# Fitting a nanobody to acyl-CoA-binding protein

A surface that mixes charged and oily side chains poses a chemical problem: a binder has to cover the nonpolar groups without stripping water from charges that it cannot pair. The site considered here, formed by helices and loops of acyl-CoA-binding protein (ACBP), sets leucine and methionine among lysine, arginine and aspartate.

The target sequence is: MGLKEDFEEHAEKVKSLTKKPSDADLLILYGLFKQATVGPVNTDRPGMFSMKERAKWDAWKAVEAKSKEEAMNDYITKAKQLLEADAAAA

The starting nanobody is: QVQLVESGGGLVQPGGSLRLSCAASGFTLSGYFMIWVRQAPGKGPEWIAYIYGGNVLYRDDSTKGRFTISRDNAKNTLYLQMTSLKPEDTALYYCARIDFDSMDIEYRGPGTQVTVSS

Predicted complex (target, then binder):
Amino acid sequence: MGLKEDFEEHAEKVKSLTKKPSDADLLILYGLFKQATVGPVNTDRPGMFSMKERAKWDAWKAVEAKSKEEAMNDYITKAKQLLEADAAAA
Amino acid sequence: QVQLVESGGGLVQPGGSLRLSCAASGFTLSGYFMIWVRQAPGKGPEWIAYIYGGNVLYRDDSTKGRFTISRDNAKNTLYLQMTSLKPEDTALYYCARIDFDSMDIEYRGPGTQVTVSS
């Protein structure tokens, strides 16, 4: 299975987690997903009216130095950690 | 079990200071969006400040420069430092954990009363 296919598989698998991840873990996944699929941030930081959108943008900005391939690998690593923790809690 | 318990409220004269504490148990506070909210008698809830990670956002009109949100991760405790208190700051103050996806309050504490009066 290629890197992109592995990445897409894990992005699908995390949708079925039974234990809700922390906000920090959700934002890590989001930032890496955006870096992997879009590349570095290409929008201005959102305005002060939505702390949620600002946090998402900041999580994406935080990984802007990673290549798309690094972001895919890091996403897969993080997703596996969450999936393993979810399975152990079952 | 997720639990939030506020303390530090009380009766204080105008111009006074208070530090409110919010002790969290059942979760690691630093991994979640946390908020301070107040509700004055007969009024709707008014958010004061959010904290997530190293980032803080204040409501920039009613408490500007007088209130500071902070967190002690080792104690799993959230704080609201209030100075230059005014009678209009009289309210029930509570902390809450925010669900990131909905941005709704998931859990809140019972609150601590702050009364600013001569």
């Amino acid at each position: 299975m290629g890197l992109k296919e592995d990445f897409e598989e894990h992005a699908e698998k995390v949708k079925s987690l039974t234990k809700k991840p922390s906000d920090a873990d959700l934002l890590i996944l989001y930032g890496l997903f955006k870096q992997a699929t879009v590349g570095p941030v290409n929008t201005d930081r959102p305005g002060m009216f939505s702390m949620k959108e600002r946090a998402k943008w900041d999580a994406w900005k935080a990984v802007e130095a990673k290549s798309k391939e690094e972001a895919m690998n890091d996403y897969i690593t993080k997703a596996k950690q969450l999936l393993e923790a979810d399975a152990a809690a079952a | 079990q997720v639990q939030l318990v506020e303390s530090g409220g009380g009766l204080v004269q105008p111009g006074g200071s208070l530090r409110l504490s919010c002790a969290a148990s059942g979760f690691t506070l630093s991994g979640y969006f946390m908020i301070w909210v107040r509700q004055a008698p007969g009024k709707g809830p008014e958010w004061i400040a959010y904290i997530y990670g190293g980032n803080v956002l204040y409501r920039d009109d009613s408490t500007k420069g007088r209130f500071t949100i902070s967190r002690d991760n080792a104690k799993n405790t959230l704080y609201l430092q209030m100075t230059s208190l005014k009678p209009e700051d009289t309210a029930l103050y509570y902390c809450a954990r925010i669900d990131f996806d909905s941005m709704d309050i998931e859990y809140r504490g019972p609150g601590t009363q702050v009364t600013v009066s001569s």

All structures and outcomes come from comparing computed models of the complex, and none is measured. Each trial mutates the baseline, the best design up to that point. Numbering runs sequentially along each chain, and CDR1 to CDR3 are the nanobody's binding loops.

## Trial 1

How should Asn55Trp be ranked against the baseline?

Below it, by prediction. The binder's Asn55, in CDR2, only grazes the target's Met51 and Asp58. The variant cannot be placed reliably, but a bulky ring may be a poor match for this partly charged edge of the site.

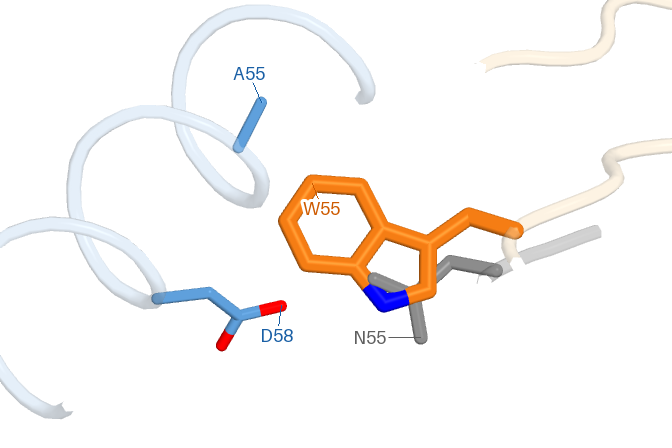
Asn55Trp is shown with the target's Ala55 and Asp58, with the old side chain gray, the new one orange and target residues blue. Each close-up shows one of several predicted models, with close polar atoms joined by dashes; the description keeps to bonds found in a majority of the models.

## Trial 2

Is the Met103Phe variant a stronger binder?

No, it is predicted to be weaker. Met103, in CDR3, lies against the target's Lys52. A rigid ring may follow that lysine less easily than flexible methionine does, though the new arrangement is uncertain.

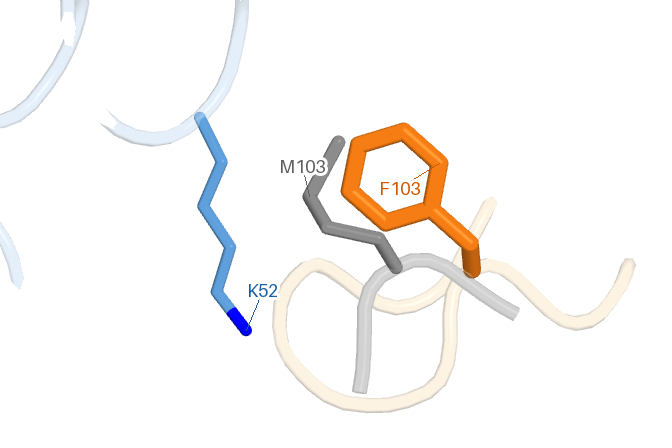
Met103Phe is shown with the target's Lys52.

## Trial 3

Does Tyr32Phe improve the fit to the target?

No, modelled binding worsens. Tyr32, in CDR1, rests against the target's Ser22 and Asp23. The variant has no dependable pose, but since it lacks only the hydroxyl, that group probably helps beside these polar residues.

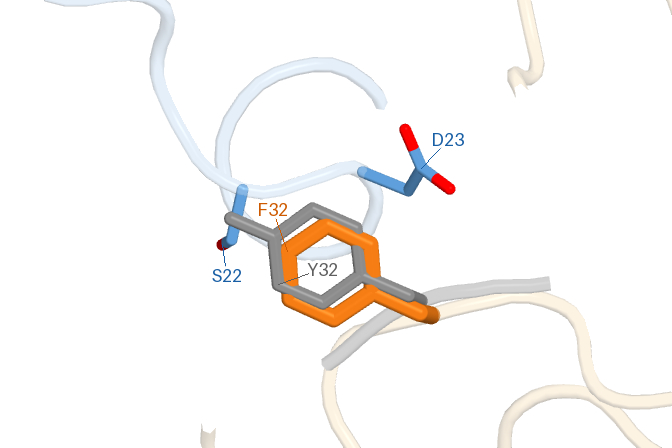
Tyr32Phe is shown with the target's Ser22 and Asp23.

## Trial 4

Is Glu106Trp beneficial, detrimental or neutral?

Detrimental, as computed. Glu106, in CDR3, makes no lasting contact with the target, and the tryptophan's placement is unresolved, so the contacts do not explain the loss.

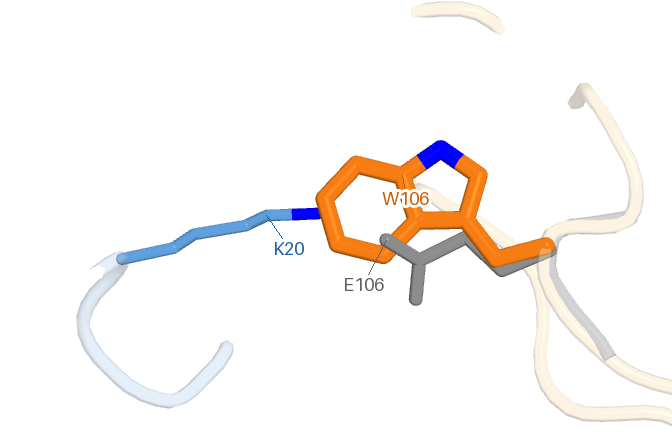
Glu106Trp, laid onto the earlier design's pose, is shown with the target's Lys20.

## Trial 5

Were the binder to carry Phe100Asp, how would it fare?

Likely worse than the baseline. Phe100, in CDR3, nestles among the target's Asp23, Leu26, Leu27, Lys52 and Lys56, and its backbone hydrogen-bonds to Lys52. No reliable pose emerges for aspartate, which presumably gives up the nonpolar cover and brings a like charge toward Asp23.

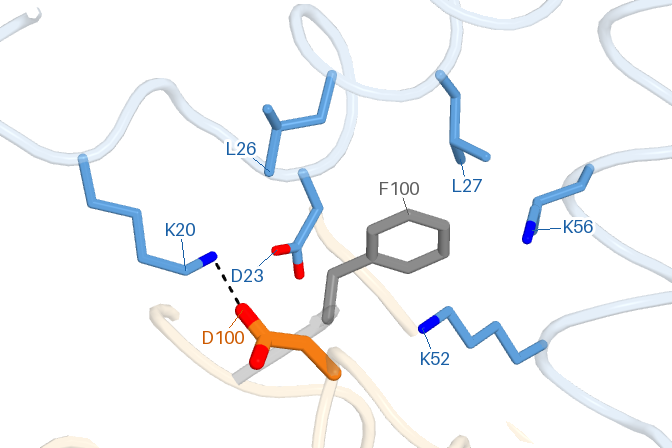
Phe100Asp is shown with the target's Lys20, Asp23, Leu26, Leu27, Lys52 and Lys56.

## Trial 6

Where does Tyr50Asn rank against the baseline?

It is predicted to fall below. Tyr50, in CDR2, leans on the target's Met51, and aromatic rings generally pair well with methionine. Asparagine is probably too short and polar to substitute, although its contacts are uncertain.

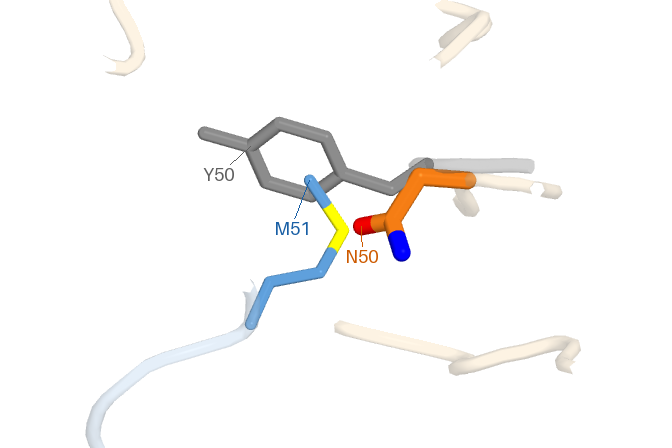
Tyr50Asn is shown with the target's Met51.

## Trial 7

Is the Gly31Asp/Met103Gly variant a stronger binder?

No, it is expected to bind about as well, and the baseline stays. Gly31, in CDR1, forms backbone-to-backbone hydrogen bonds with the target's Asp23 and Ala24, while Met103 touches the target's Lys52. With no trustworthy pose and neither mutation tried alone, both could be harmless, or one could offset the other.

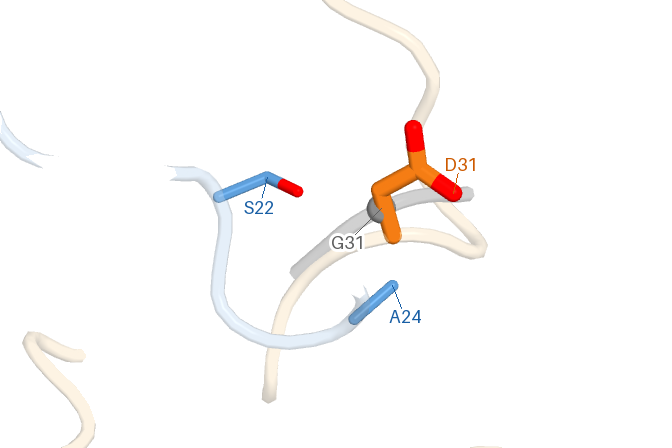
Gly31Asp is shown with the target's Ser22 and Ala24.

## Trial 8

Does Met103Arg improve complementarity with the target?

No, predicted binding worsens. A positive side chain replaces the neutral one beside the target's Lys52. Repulsion is a plausible cause, but the variant's geometry is too uncertain to confirm it.

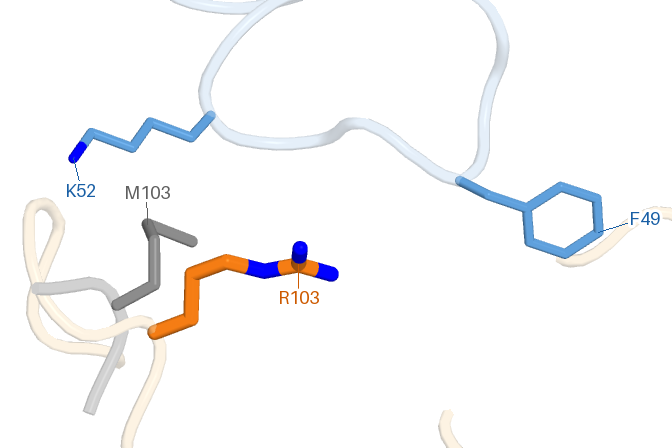
Met103Arg is shown with the target's Phe49 and Lys52.

## Trial 9

Which label suits Gly31Lys: beneficial, detrimental or neutral?

Beneficial, by prediction, and the variant becomes the baseline. Lys31 keeps the backbone hydrogen bonds to the target's Asp23 and Ala24 and now also lies along Ser22 and Ala24. The gain may come from covering surface that glycine, with no side chain, leaves bare.

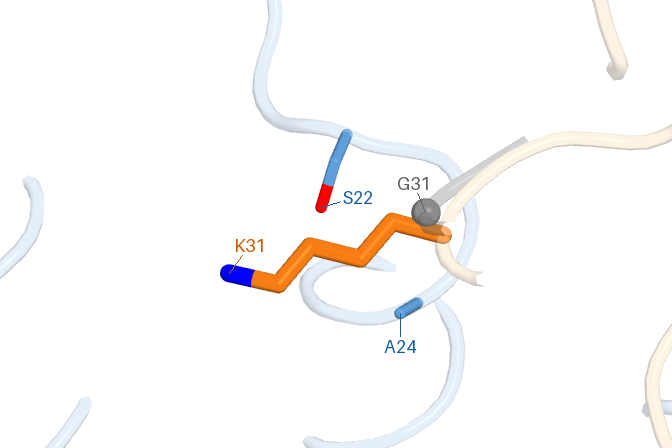
Gly31Lys is shown with the target's Ser22 and Ala24.

## Trial 10

How would the binder fare with Asn55Asp?

Likely better, and the mutation joins Lys31 in the baseline. In the Lys31 design, the binder's Asn55 hydrogen-bonds to the target's Arg45 and Asp58. Aspartate, similar in size but charged, forms salt bridges with the target's Arg45 and Arg54, which appear to outweigh the like charge of nearby Asp58. The binder's Leu57 also gains contact with the target's Met48.

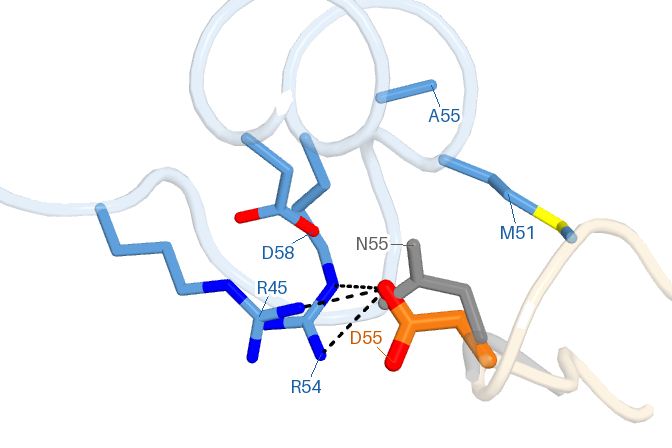
Asn55Asp is shown with the target's Arg45, Met51, Arg54, Ala55 and Asp58.

## Trial 11

How should Tyr32Thr/Phe33Leu be ranked against the baseline?

Far below it, as computed. In the baseline, Tyr32 meets the target's Ser22 and Asp23. Its CDR1 neighbor Phe33 covers the target's Asp23, Met51 and Ala55 and makes a backbone hydrogen bond to Asp23. Removing both rings probably hollows out this patch, but the variant has no clear pose and the loss cannot be divided between the mutations.

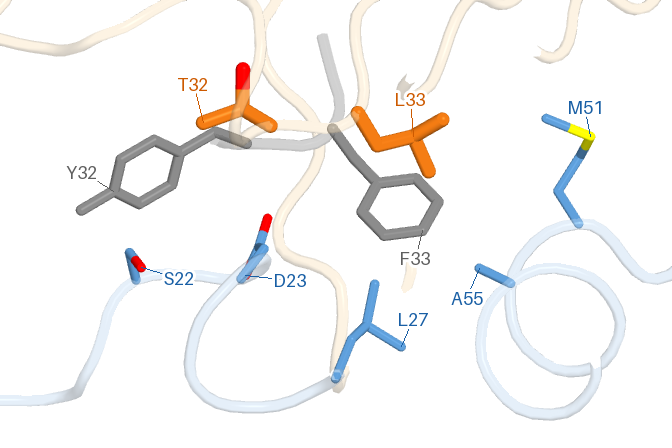
Tyr32Thr/Phe33Leu is shown with the target's Ser22, Asp23, Leu27, Met51 and Ala55.

## Trial 12

Does Phe33Asn make a stronger binder?

No, it is predicted to make a far weaker one. A small polar amide replaces the ring over the target's Met51 and Ala55. The new contacts are unresolved, but the result suggests that this position needs a large nonpolar side chain.

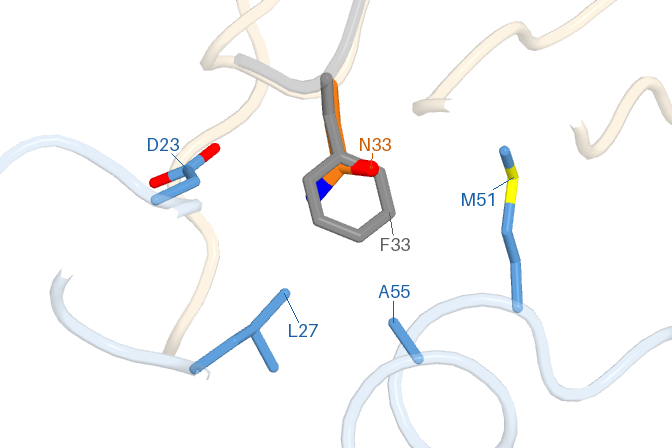
Phe33Asn is shown with the target's Asp23, Leu27, Met51 and Ala55.

## Trial 13

Does Lys31Thr improve the fit at the interface?

No, modelled binding is about the same, so Lys31 stays. Threonine loses the contact with the target's Ser22 but still touches Ala24 and keeps the backbone hydrogen bonds. Lysine's charge and length therefore seem dispensable.

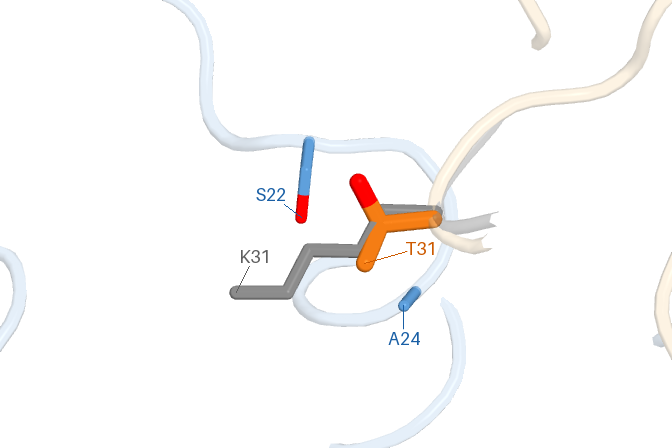
Lys31Thr is shown with the target's Ser22 and Ala24.

## Trial 14

Is Tyr32Lys/Val56Lys beneficial, detrimental or neutral?

Strongly detrimental, by prediction. Tyr32 sits against the target's Ser22 and Asp23, while Val56, in CDR2, just brushes the target's Met48 and Met51. Losing the ring could hurt, as could putting a charge beside the methionines. The variant cannot be positioned with confidence, and neither mutation can be singled out.

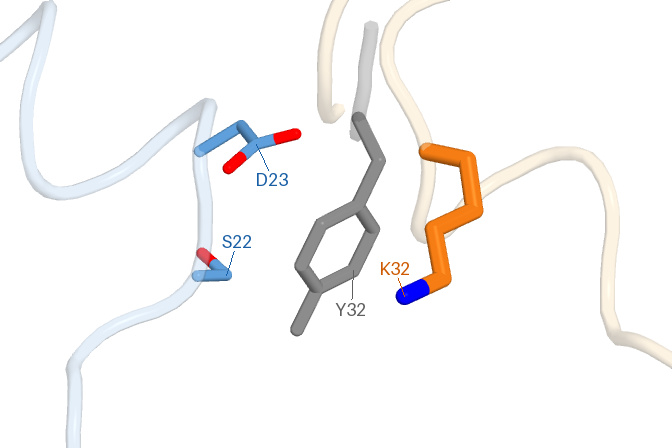
Tyr32Lys is shown with the target's Ser22 and Asp23.

## Trial 15

Were the binder to carry Lys31Asn, how would it fare?

Likely on par with the baseline, which is kept. Like threonine, asparagine preserves the backbone hydrogen bonds and the contact with the target's Ala24 while giving up Ser22. The position seems to accept quite different polar side chains.

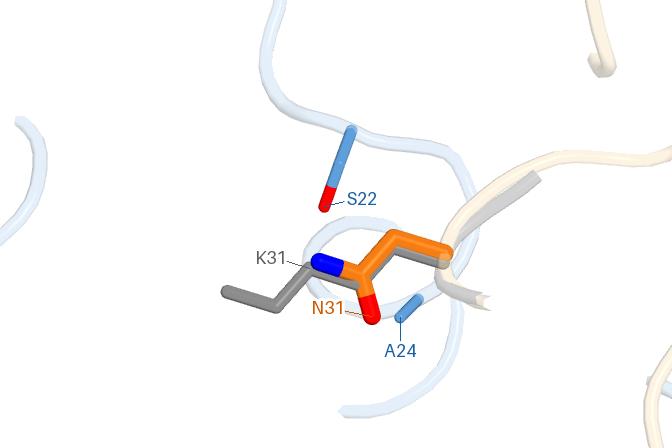
Lys31Asn is shown with the target's Ser22 and Ala24.

## Trial 16

Where does Tyr52His rank against the baseline?

Below it, in the models. The binder's Tyr52, in CDR2, presses against the target's Leu27 and Ala55, whereas histidine only skims those residues and Met51. The smaller, more polar ring seems to cover this nonpolar patch less well.

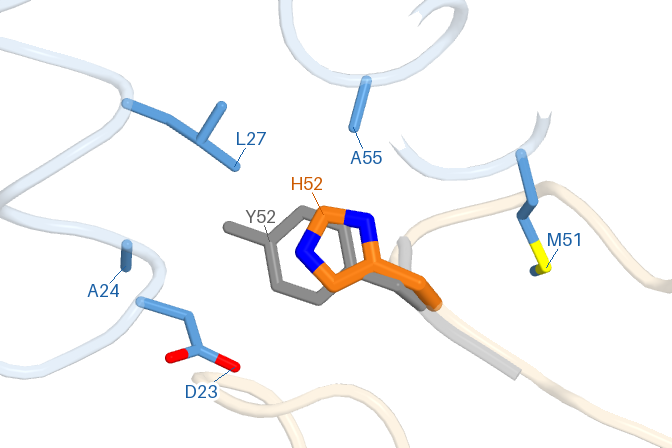
Tyr52His is shown with the target's Asp23, Ala24, Leu27, Met51 and Ala55.

## Trial 17

Is the Lys31Thr/Ile98Leu variant a stronger binder?

Yes, it is predicted to be far stronger, and it becomes the baseline. Thr31 keeps the backbone hydrogen bonds and the contact with the target's Ala24. Because Lys31Thr alone is neutral in trial 13, the gain points to Ile98Leu, at least alongside Thr31.

Yet residue 98, in CDR3, hardly reaches the target's Asp23 before or after, so its own contacts do not explain the result. Elsewhere, the binder's Phe100 gains contact with the target's Leu26, and the binder's Leu57 parts from the target's Met51. Leucine's different branching may let CDR3 settle more favorably.

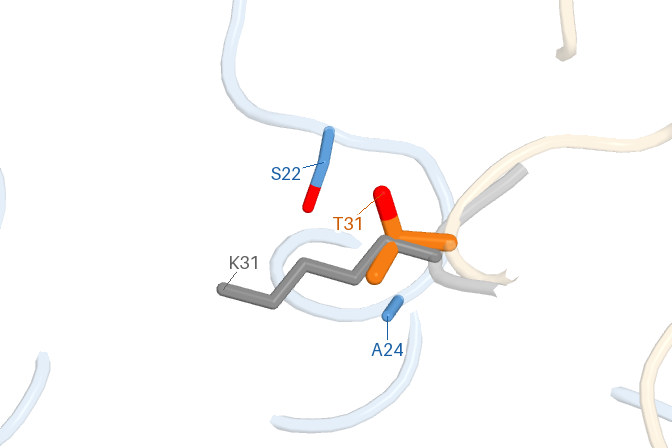
Lys31Thr is shown with the target's Ser22 and Ala24.

## Trial 18

Does Asp101Glu improve complementarity with the target?

No, computed binding worsens, and Asp101 stays. This CDR3 aspartate forms a salt bridge with the target's Lys20 and a backbone hydrogen bond to Lys52. Glutamate keeps only the backbone bond, and Lys20 pairs with the binder's Glu106 instead. The extra carbon probably carries the charge out of position, and the new pairing seems not to compensate.

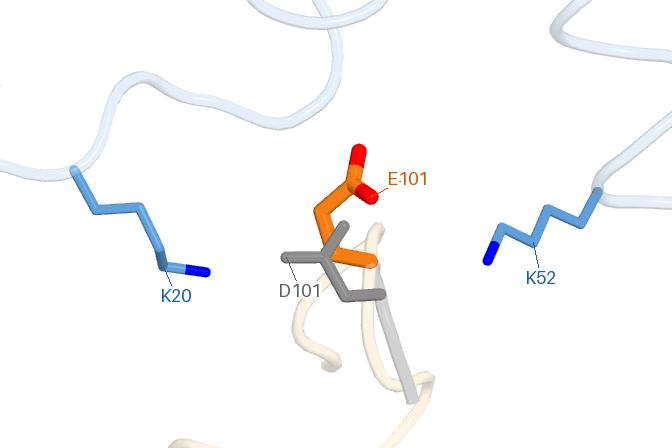
Asp101Glu is shown with the target's Lys20 and Lys52.

## Which design ranks highest?

The design from trial 17 does, differing from the start by Gly31Thr/Asn55Asp/Ile98Leu. It is predicted to bind far better than the start, with moderate confidence in the modelled interface.

Its sequence is: QVQLVESGGGLVQPGGSLRLSCAASGFTLSTYFMIWVRQAPGKGPEWIAYIYGGDVLYRDDSTKGRFTISRDNAKNTLYLQMTSLKPEDTALYYCARLDFDSMDIEYRGPGTQVTVSS

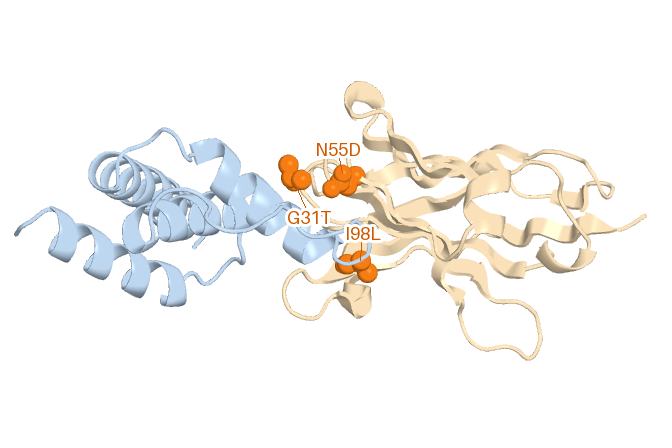
The whole final complex is shown with the target pale blue, the binder pale orange and the side chains that differ from the start as orange spheres.

## What does this target want from a binder?

The predictions favor an aromatic center. The binder's Phe33 and Tyr50 cover the target's Met51, Tyr52 covers Leu27 and Ala55, and Phe100 lies among Leu26, Leu27 and the neighboring lysines. Tyr32, beside the target's Ser22 and Asp23, does better with its hydroxyl.

Around that center, they favor short acidic side chains facing positive charges: Asp55 toward the target's Arg45 and Arg54, and Asp101 toward Lys20, which the binder's untested Asp99 also pairs with. At binder position 31, lysine, threonine and asparagine serve about equally, each touching the target's Ala24 while the backbone makes the hydrogen bonds. Leucine is favored at binder position 98, apparently for an indirect reason.

The models argue against replacing the binder's central rings with smaller or more polar groups, above all at Phe33. They also disfavor lengthening Asp101, placing tryptophan at 55 or 106, and putting phenylalanine or arginine at 103, beside the target's Lys52.